Client: The target is survivin from a decapod crustacean, possibly just one domain, and the binder is an antibody Fv.

Target: MTDKNIFEMSAYEKRLKSFKKWPFSSDTGMSKEKMAAAGFYFTGSKKEPDLAKCFVCLKELDGWEEDDDPWDEHKKHAPYCQFIQLNKSEDTMTFQDMYDLEMHRQCNMITKILKKKLEEFKKQAEATREVLQSLV

Starting binder: VH: EVKLVESGGGLVKPGGSLKLSCAASGFDFILYKMSWVRQSPEKRLEWVAEVYPVLGITYYPDTVTGRFTISRDNAKNILYLEMSSLRSEDTAMYYCTRPGSGEEPDDALDYWGQGTLVTVSA VL: DILLTQSPASLSASVGETVTITCRASENINIYLAWYQQKQGKSPQLLVYNANKLAEGVPSRFSGSGSDTQFSLKINTLQPEDFGTYYCQHYTKNPWTFGGGTKLEIK

Modelled complex:
Amino acid sequence: MTDKNIFEMSAYEKRLKSFKKWPFSSDTGMSKEKMAAAGFYFTGSKKEPDLAKCFVCLKELDGWEEDDDPWDEHKKHAPYCQFIQLNKSEDTMTFQDMYDLEMHRQCNMITKILKKKLEEFKKQAEATREVLQSLV
Amino acid sequence: EVKLVESGGGLVKPGGSLKLSCAASGFDFILYKMSWVRQSPEKRLEWVAEVYPVLGITYYPDTVTGRFTISRDNAKNILYLEMSSLRSEDTAMYYCTRPGSGEEPDDALDYWGQGTLVTVSA
Amino acid sequence: DILLTQSPASLSASVGETVTITCRASENINIYLAWYQQKQGKSPQLLVYNANKLAEGVPSRFSGSGSDTQFSLKINTLQPEDFGTYYCQHYTKNPWTFGGGTKLEIK
């Protein structure tokens, strides 16, 4: 279940630890510390070695370059992200900030899951309708 | 065949209240952020409310905060705007709008209803 | 709040001409700007989103360009059905704001 992993990624330290196979060194602008601070956790593989995902908006980004700034790239590609719009480091967040951010994270997660389930349901319904029509 | 149909506009006195409705069809309503945009007699467009999918988180500009309430009925596919303490500057055509394309996280207003007129005068 | 300034406020042109309308943002909005067309007595309709992407069904004579703070809508080979008012709008942060509009008159 990926839901457990996504829930844990609300913690900076958990996001940081996810970057065990990150291809950029800590002396570049693309350090795993900067990635985690920008809300990303590692979702990459051998086929996609630099794939990362935001724990709030769920945007996946790859194709990073050594001179990129993770925060600026996140803002550029996903300005709607509630983590970006809050525009605070995690250590300066109020309790209200954390609560509001969690509400949006849950909304984004549930919306994505529900969309997938509705698409699966529509595919099954169409397949069933075609079978029933063939039975006369 | 996305369709948005507003209703509930009319003439009200200053300080009065009105509730607008928007019937939505042709898409999975629960999955979409919805909003209201108004157009003044001077043809200026102003966003006045949005409600997020599923959990119904809401946002308003300062011009209407505390007076307007957006809500949604996901079972009936109806978007509402409750307006109170109405002022003459609230006179406008009120449009129900659907942001985004559903797949891309862009918030451009893809669909607009025909609008419902609210007139606030003594 | 992000202020969008459209120019010109009004414009007259003949059928077949090419016109350009501009929208300037008071702060960087990247590419997150849309253009709407409103014909007399109708609701607005989306023409362009993300600065340069045409909405479905919009004729190719419309094009958007720009980024950051300077944006343009260009209409090639103006047709009689293109008259009306054009609005820009940003969607980078709340509140979402619109430009003041540009009225395009044919002839």

Where does it sit?

Consultant: On a largely helical surface. The heavy chain lies along the target's helix from Met103 to Lys122, and the light chain meets the region around target Pro79. Numbering is sequential along each chain. Every structure and outcome here is predicted, not measured.

Client: Should light Y32F be considered a downgrade from the start?

Consultant: Yes, a predicted downgrade. Tyr32, in CDR-L1, rests on target Pro79 and hydrogen-bonds to the backbone of Lys76 and His77. Phenylalanine lacks the hydroxyl, which may matter in this setting, but the mutant's placement is uncertain.

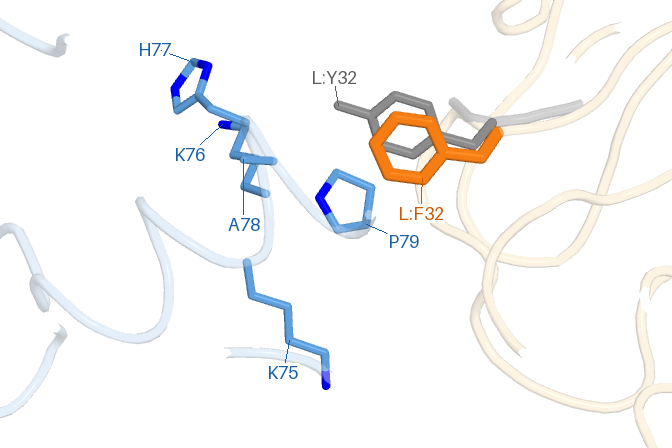
Light Y32F overlaid on the earlier pose near target Lys76, His77 and Pro79, with the old side chain gray, the new orange and target residues blue. Throughout, dashed lines are the polar contacts of just the one model drawn; the text counts only contacts that most of the models share.

Client: Is heavy Y52H an upgrade?

Consultant: No, a predicted downgrade. Tyr52, in CDR-H2, leans on target His104. A smaller, more polar ring may cover it less well, though no reliable pose emerges.

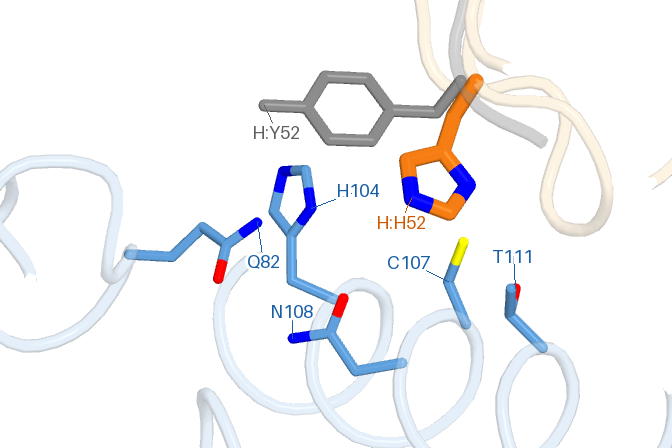
Heavy Y52H overlaid on the earlier pose near target His104 and Cys107.

Client: Would I regret ordering heavy D106E + light T92N + light K93V?

Consultant: Probably; predicted binding gets much worse. Heavy Asp106 has no stable contact. In CDR-L3, Thr92 grazes target Pro79 and Gln85, and Lys93 grazes Gln85. The mutant cannot be placed reliably, and the three effects are entangled.

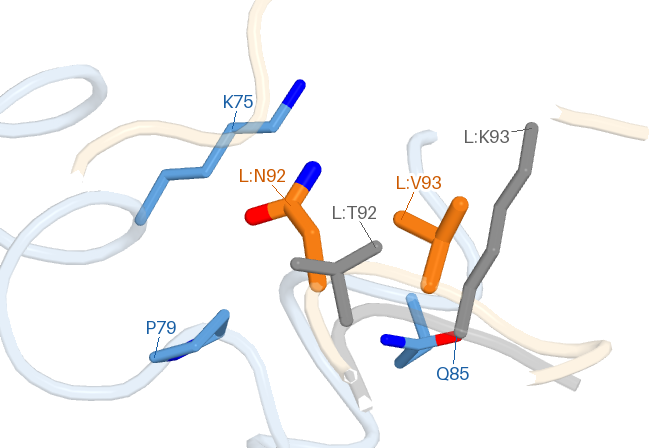
Light T92N + K93V near target Lys75, Pro79 and Gln85.

Client: Is light T92N alone a downgrade?

Consultant: Yes, a large predicted one, again without a dependable pose. It could account for the previous loss, though threonine's faint contacts don't explain why.

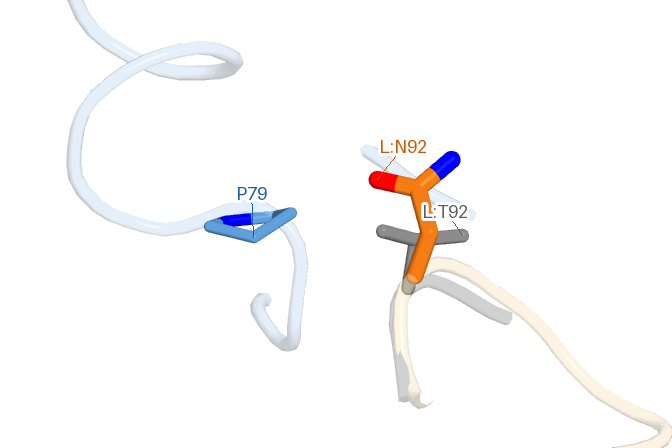
Light T92N overlaid on the earlier pose beside target Pro79.

Client: Is heavy L109K + light I29V + light Y32F an upgrade?

Consultant: Yes, a predicted upgrade, and it becomes the current lead. Light Phe32 keeps target Pro79 without the backbone bonds. Heavy Glu103 trades its salt bridge to target Lys115 for contact with Tyr80. Neither heavy 109 nor light 29 steadily touches the target, before or after. Since Y32F alone hurts, one or both may help indirectly, perhaps by reshaping loops.

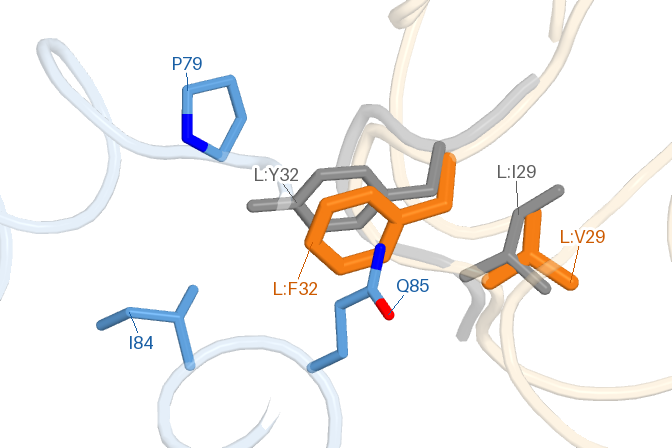
Light Y32F + I29V near target Pro79, Ile84 and Gln85, with the old binder overlaid on the new pose.

Client: Would I regret adding heavy I57M?

Consultant: No, it improves predicted binding and is carried forward. Ile57, in CDR-H2, touches target Met103, whereas methionine lies against His104 and Cys107. Its longer, flexible, nonpolar chain probably fits the helix surface better.

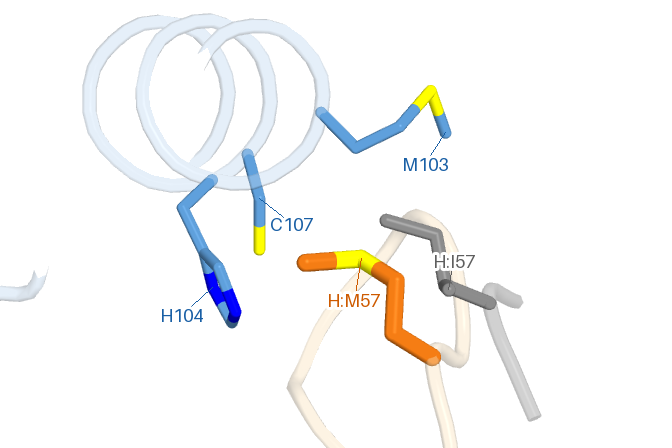
Heavy I57M beside target Met103, His104 and Cys107.

Client: Is light N30S a downgrade from the current lead?

Consultant: No, a predicted lateral move, so it isn't kept. In CDR-L1, Asn30's contact with target Lys76 gives way to a serine hydrogen bond with Lys75. Light Ile31 and Phe32 gain contacts, but heavy Tyr59 loses its bond to target His104, perhaps cancelling the benefit.

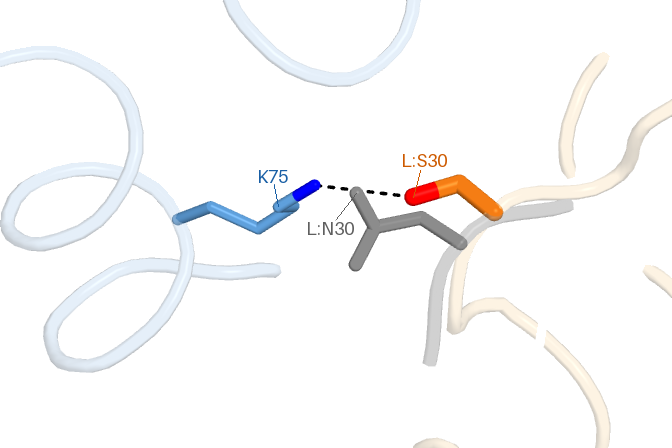
Light N30S beside target Lys75, with the old binder overlaid on the new pose.

Client: Is light N30S + T92N + K93V an upgrade?

Consultant: No, a sideways move in the predictions. Ser30 has no lasting contact, Asn92 skims target Lys75 and Gln85, and Val93 reaches Asn87. T92N is tolerated here, so its cost seems to depend on its surroundings.

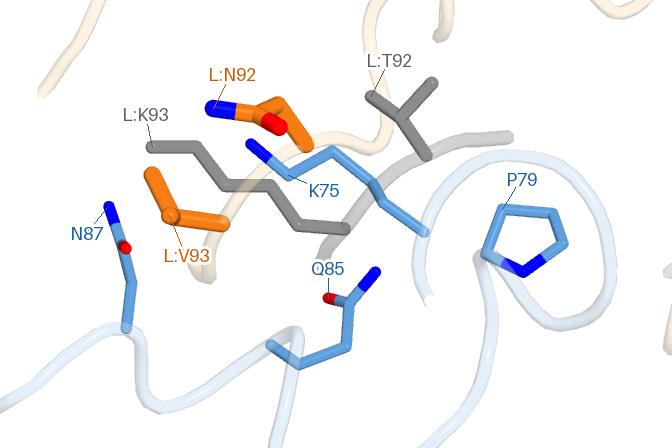
Light T92N + K93V near target Lys75, Gln85 and Asn87.

Client: Would I regret heavy M57S + heavy E103V + light Y91S?

Consultant: Probably; predicted binding falls sharply. In the current lead, heavy Met57 covers target His104 and Cys107, heavy Glu103 meets Tyr80, and light Tyr91 brushes Pro79. Shrinking all three may strip too much surface, but the pose is unreliable and no single change can be blamed.

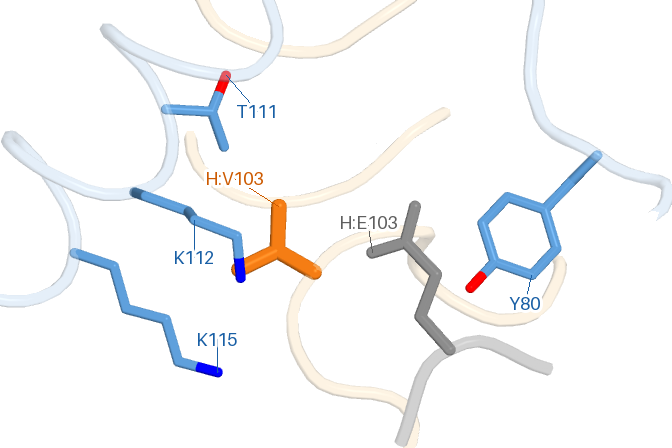
Heavy E103V overlaid on the earlier pose near target Tyr80 and Lys115.

Client: Is light N30S + T92N + K93I a downgrade?

Consultant: No, essentially level in the predictions. Ser30 only brushes target Lys75, Asn92 brushes Gln85, and Ile93 finds no steady partner. Light Ile31, Phe32 and Asn50 pick up contacts around target Pro79 and Gln85, without net benefit.

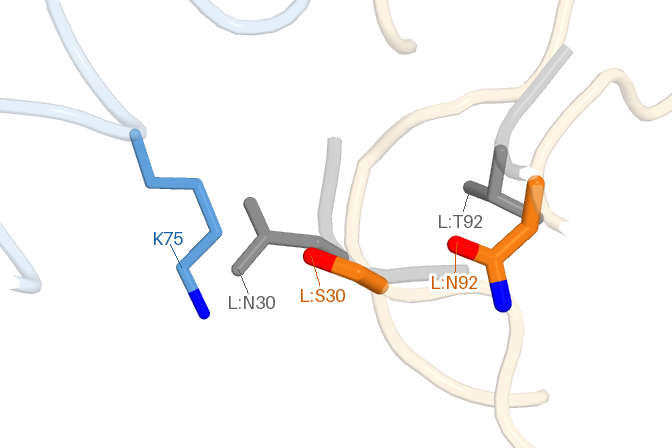
Light T92N + N30S near target Lys75, with the old binder overlaid on the new pose.

Client: Is heavy L31F + Y59F + S101H an upgrade?

Consultant: No, a large predicted downgrade. In CDR-H1, Phe31 keeps leucine's contacts with target Leu114, Lys115 and Leu118 and adds Thr111. But Phe59 loses target His104, and His101 loses serine's faint touch on Tyr80. The pose shifts, separating heavy Ile30 from target Leu114 and heavy Glu103 from Tyr80. Added bulk or the missing hydroxyl could be responsible.

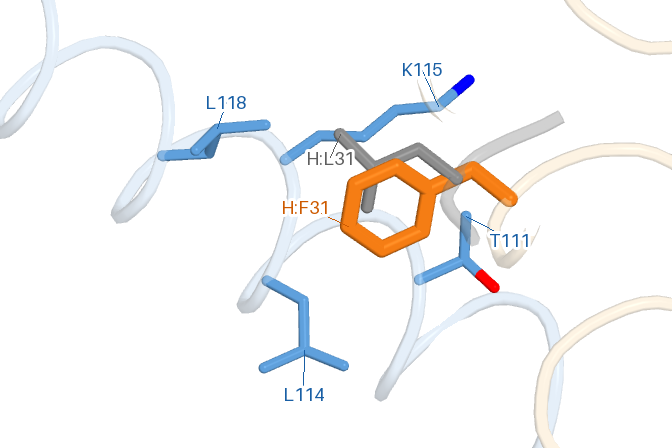
Heavy L31F against target Thr111, Leu114, Lys115 and Leu118.

Client: Would I regret light K93V alone?

Consultant: Not really; predicted binding is about unchanged. Lysine's glancing contact with target Gln85 goes, and valine finds no replacement. Light Asn30 and Ile31 engage target Lys75, and light Phe32 meets Gln85, yet the current lead stays.

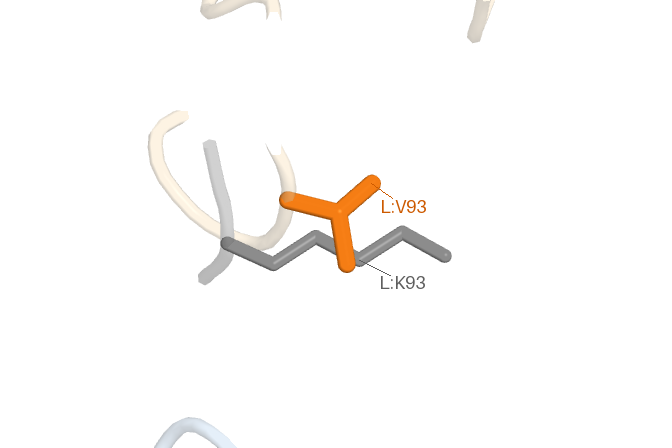
Light K93V, with the old binder overlaid on the new pose and no target residue close enough to draw.

Client: Is heavy D28Q + heavy L31I + light T92D a downgrade?

Consultant: Yes, a large one by prediction. Neutral heavy Gln28 still touches target Leu118 but loses aspartate's salt bridge to Lys122. Heavy Ile31 lets go of Leu118, and heavy Ile30, Val54 and Leu55 also shed helix contacts. Light Asp92 gains a salt bridge to target Lys75, apparently too little to compensate.

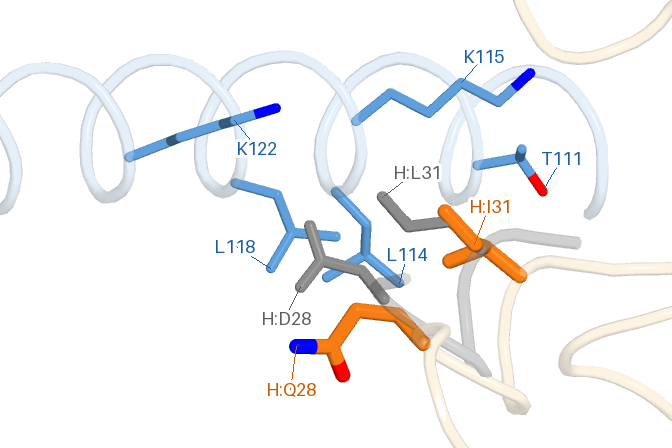
Heavy L31I + D28Q near target Leu114, Leu118 and Lys122.

Client: Is heavy L55R + light N30L + light T92I an upgrade?

Consultant: No, predicted binding is far worse. Heavy Leu55 nestles against target Gln106, Cys107 and Ile110, a mostly nonpolar spot that may resent arginine's charge. The light changes also remove polar groups near target Lys76 and Gln85. With no trustworthy pose, the cause stays open.

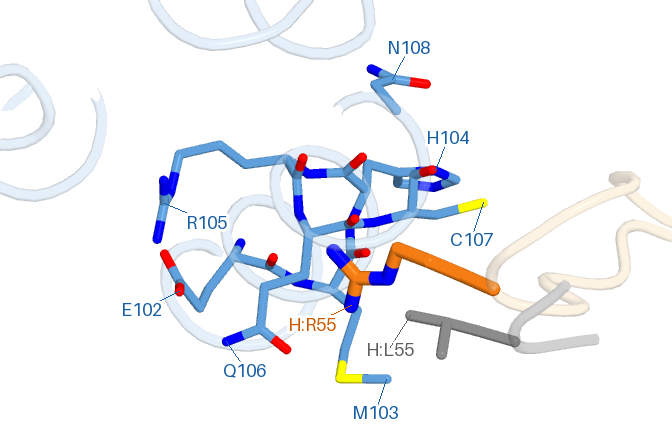
Heavy L55R overlaid on the earlier pose near target Gln106 and Cys107.

Client: Would I regret light K93V + P95S + W96V?

Consultant: No, predicted binding improves, making this the current lead. Val93 now sits against target Gln82, Leu86 and His104, where lysine only grazed Gln85. Heavy Glu103 gains a salt bridge to target Lys59 and a hydrogen bond to Tyr80, and heavy Asp107 pairs with Lys115. Light 95 and 96 make no steady contact either way. Since K93V alone is neutral, replacing the rigid proline, the bulky tryptophan or both may let CDR-L3 settle differently.

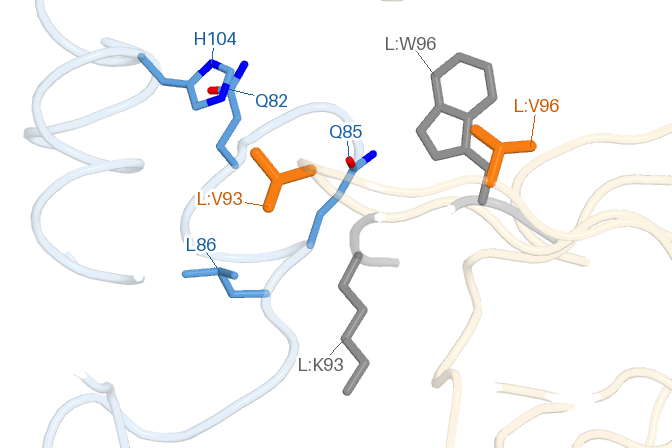
Light K93V + W96V near target Gln82, Leu86 and His104, with the old binder overlaid on the new pose.

Client: Is heavy M57P + light N30S + light T92N a downgrade?

Consultant: No, a predicted lateral move, and it isn't kept. Heavy Pro57 retains target His104 but drops Met103 and Cys107, while heavy Leu55 loses its helix contacts. Light Ser30 keeps the bond to target Lys75 but loses Asn87. Light Asn92 touches target Gln85 without threonine's hydrogen bond to its backbone. New contacts from light Phe32 to target Lys75 and light Val93 to Gln85 may offset these losses.

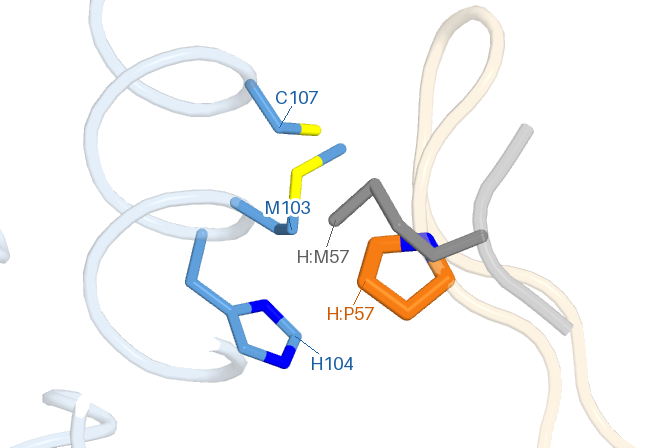
Heavy M57P beside target Met103, His104 and Cys107.

Client: Which design comes out best, and what does this target want?

Consultant: The one carrying heavy I57M + L109K and light I29V + Y32F + K93V + P95S + W96V. Its predicted binding is far better than the start's, with a confidently modelled interface.

Final binder: VH: EVKLVESGGGLVKPGGSLKLSCAASGFDFILYKMSWVRQSPEKRLEWVAEVYPVLGMTYYPDTVTGRFTISRDNAKNILYLEMSSLRSEDTAMYYCTRPGSGEEPDDAKDYWGQGTLVTVSA VL: DILLTQSPASLSASVGETVTITCRASENVNIFLAWYQQKQGKSPQLLVYNANKLAEGVPSRFSGSGSDTQFSLKINTLQPEDFGTYYCQHYTVNSVTFGGGTKLEIK

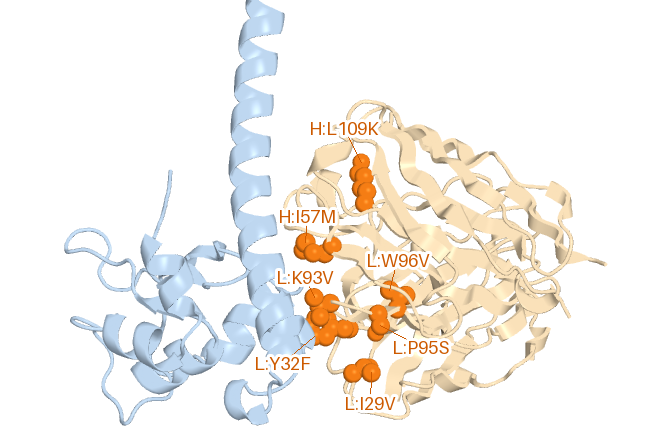
The final complex, with the target pale blue, the binder pale orange and changed side chains as orange spheres.

The predictions favor nonpolar side chains along the target helix: heavy Ile30 and Leu31 around Leu114, heavy Val54 and Leu55 around Ile110, and heavy Met57 across Met103, His104 and Cys107. Tyrosines at heavy 52 and 59 hold target His104. Acidic heavy Asp28, Glu103 and Asp107 meet target Lys122, Lys59 and Lys115, respectively.

On the light chain, they favor polar Asn30 by target Lys75 and Asn87, Thr92 by Gln85, Phe32 on Pro79 and Val93 against Leu86. Those last two pay off only alongside changes to residues without steady target contacts.

They disfavor heavy Y52H, and light Y32F or T92N alone in the starting design. On evidence from combined changes only, they also argue against resizing or charging the nonpolar helix contacts, or removing the heavy chain's contacting acids or Tyr59 hydroxyl.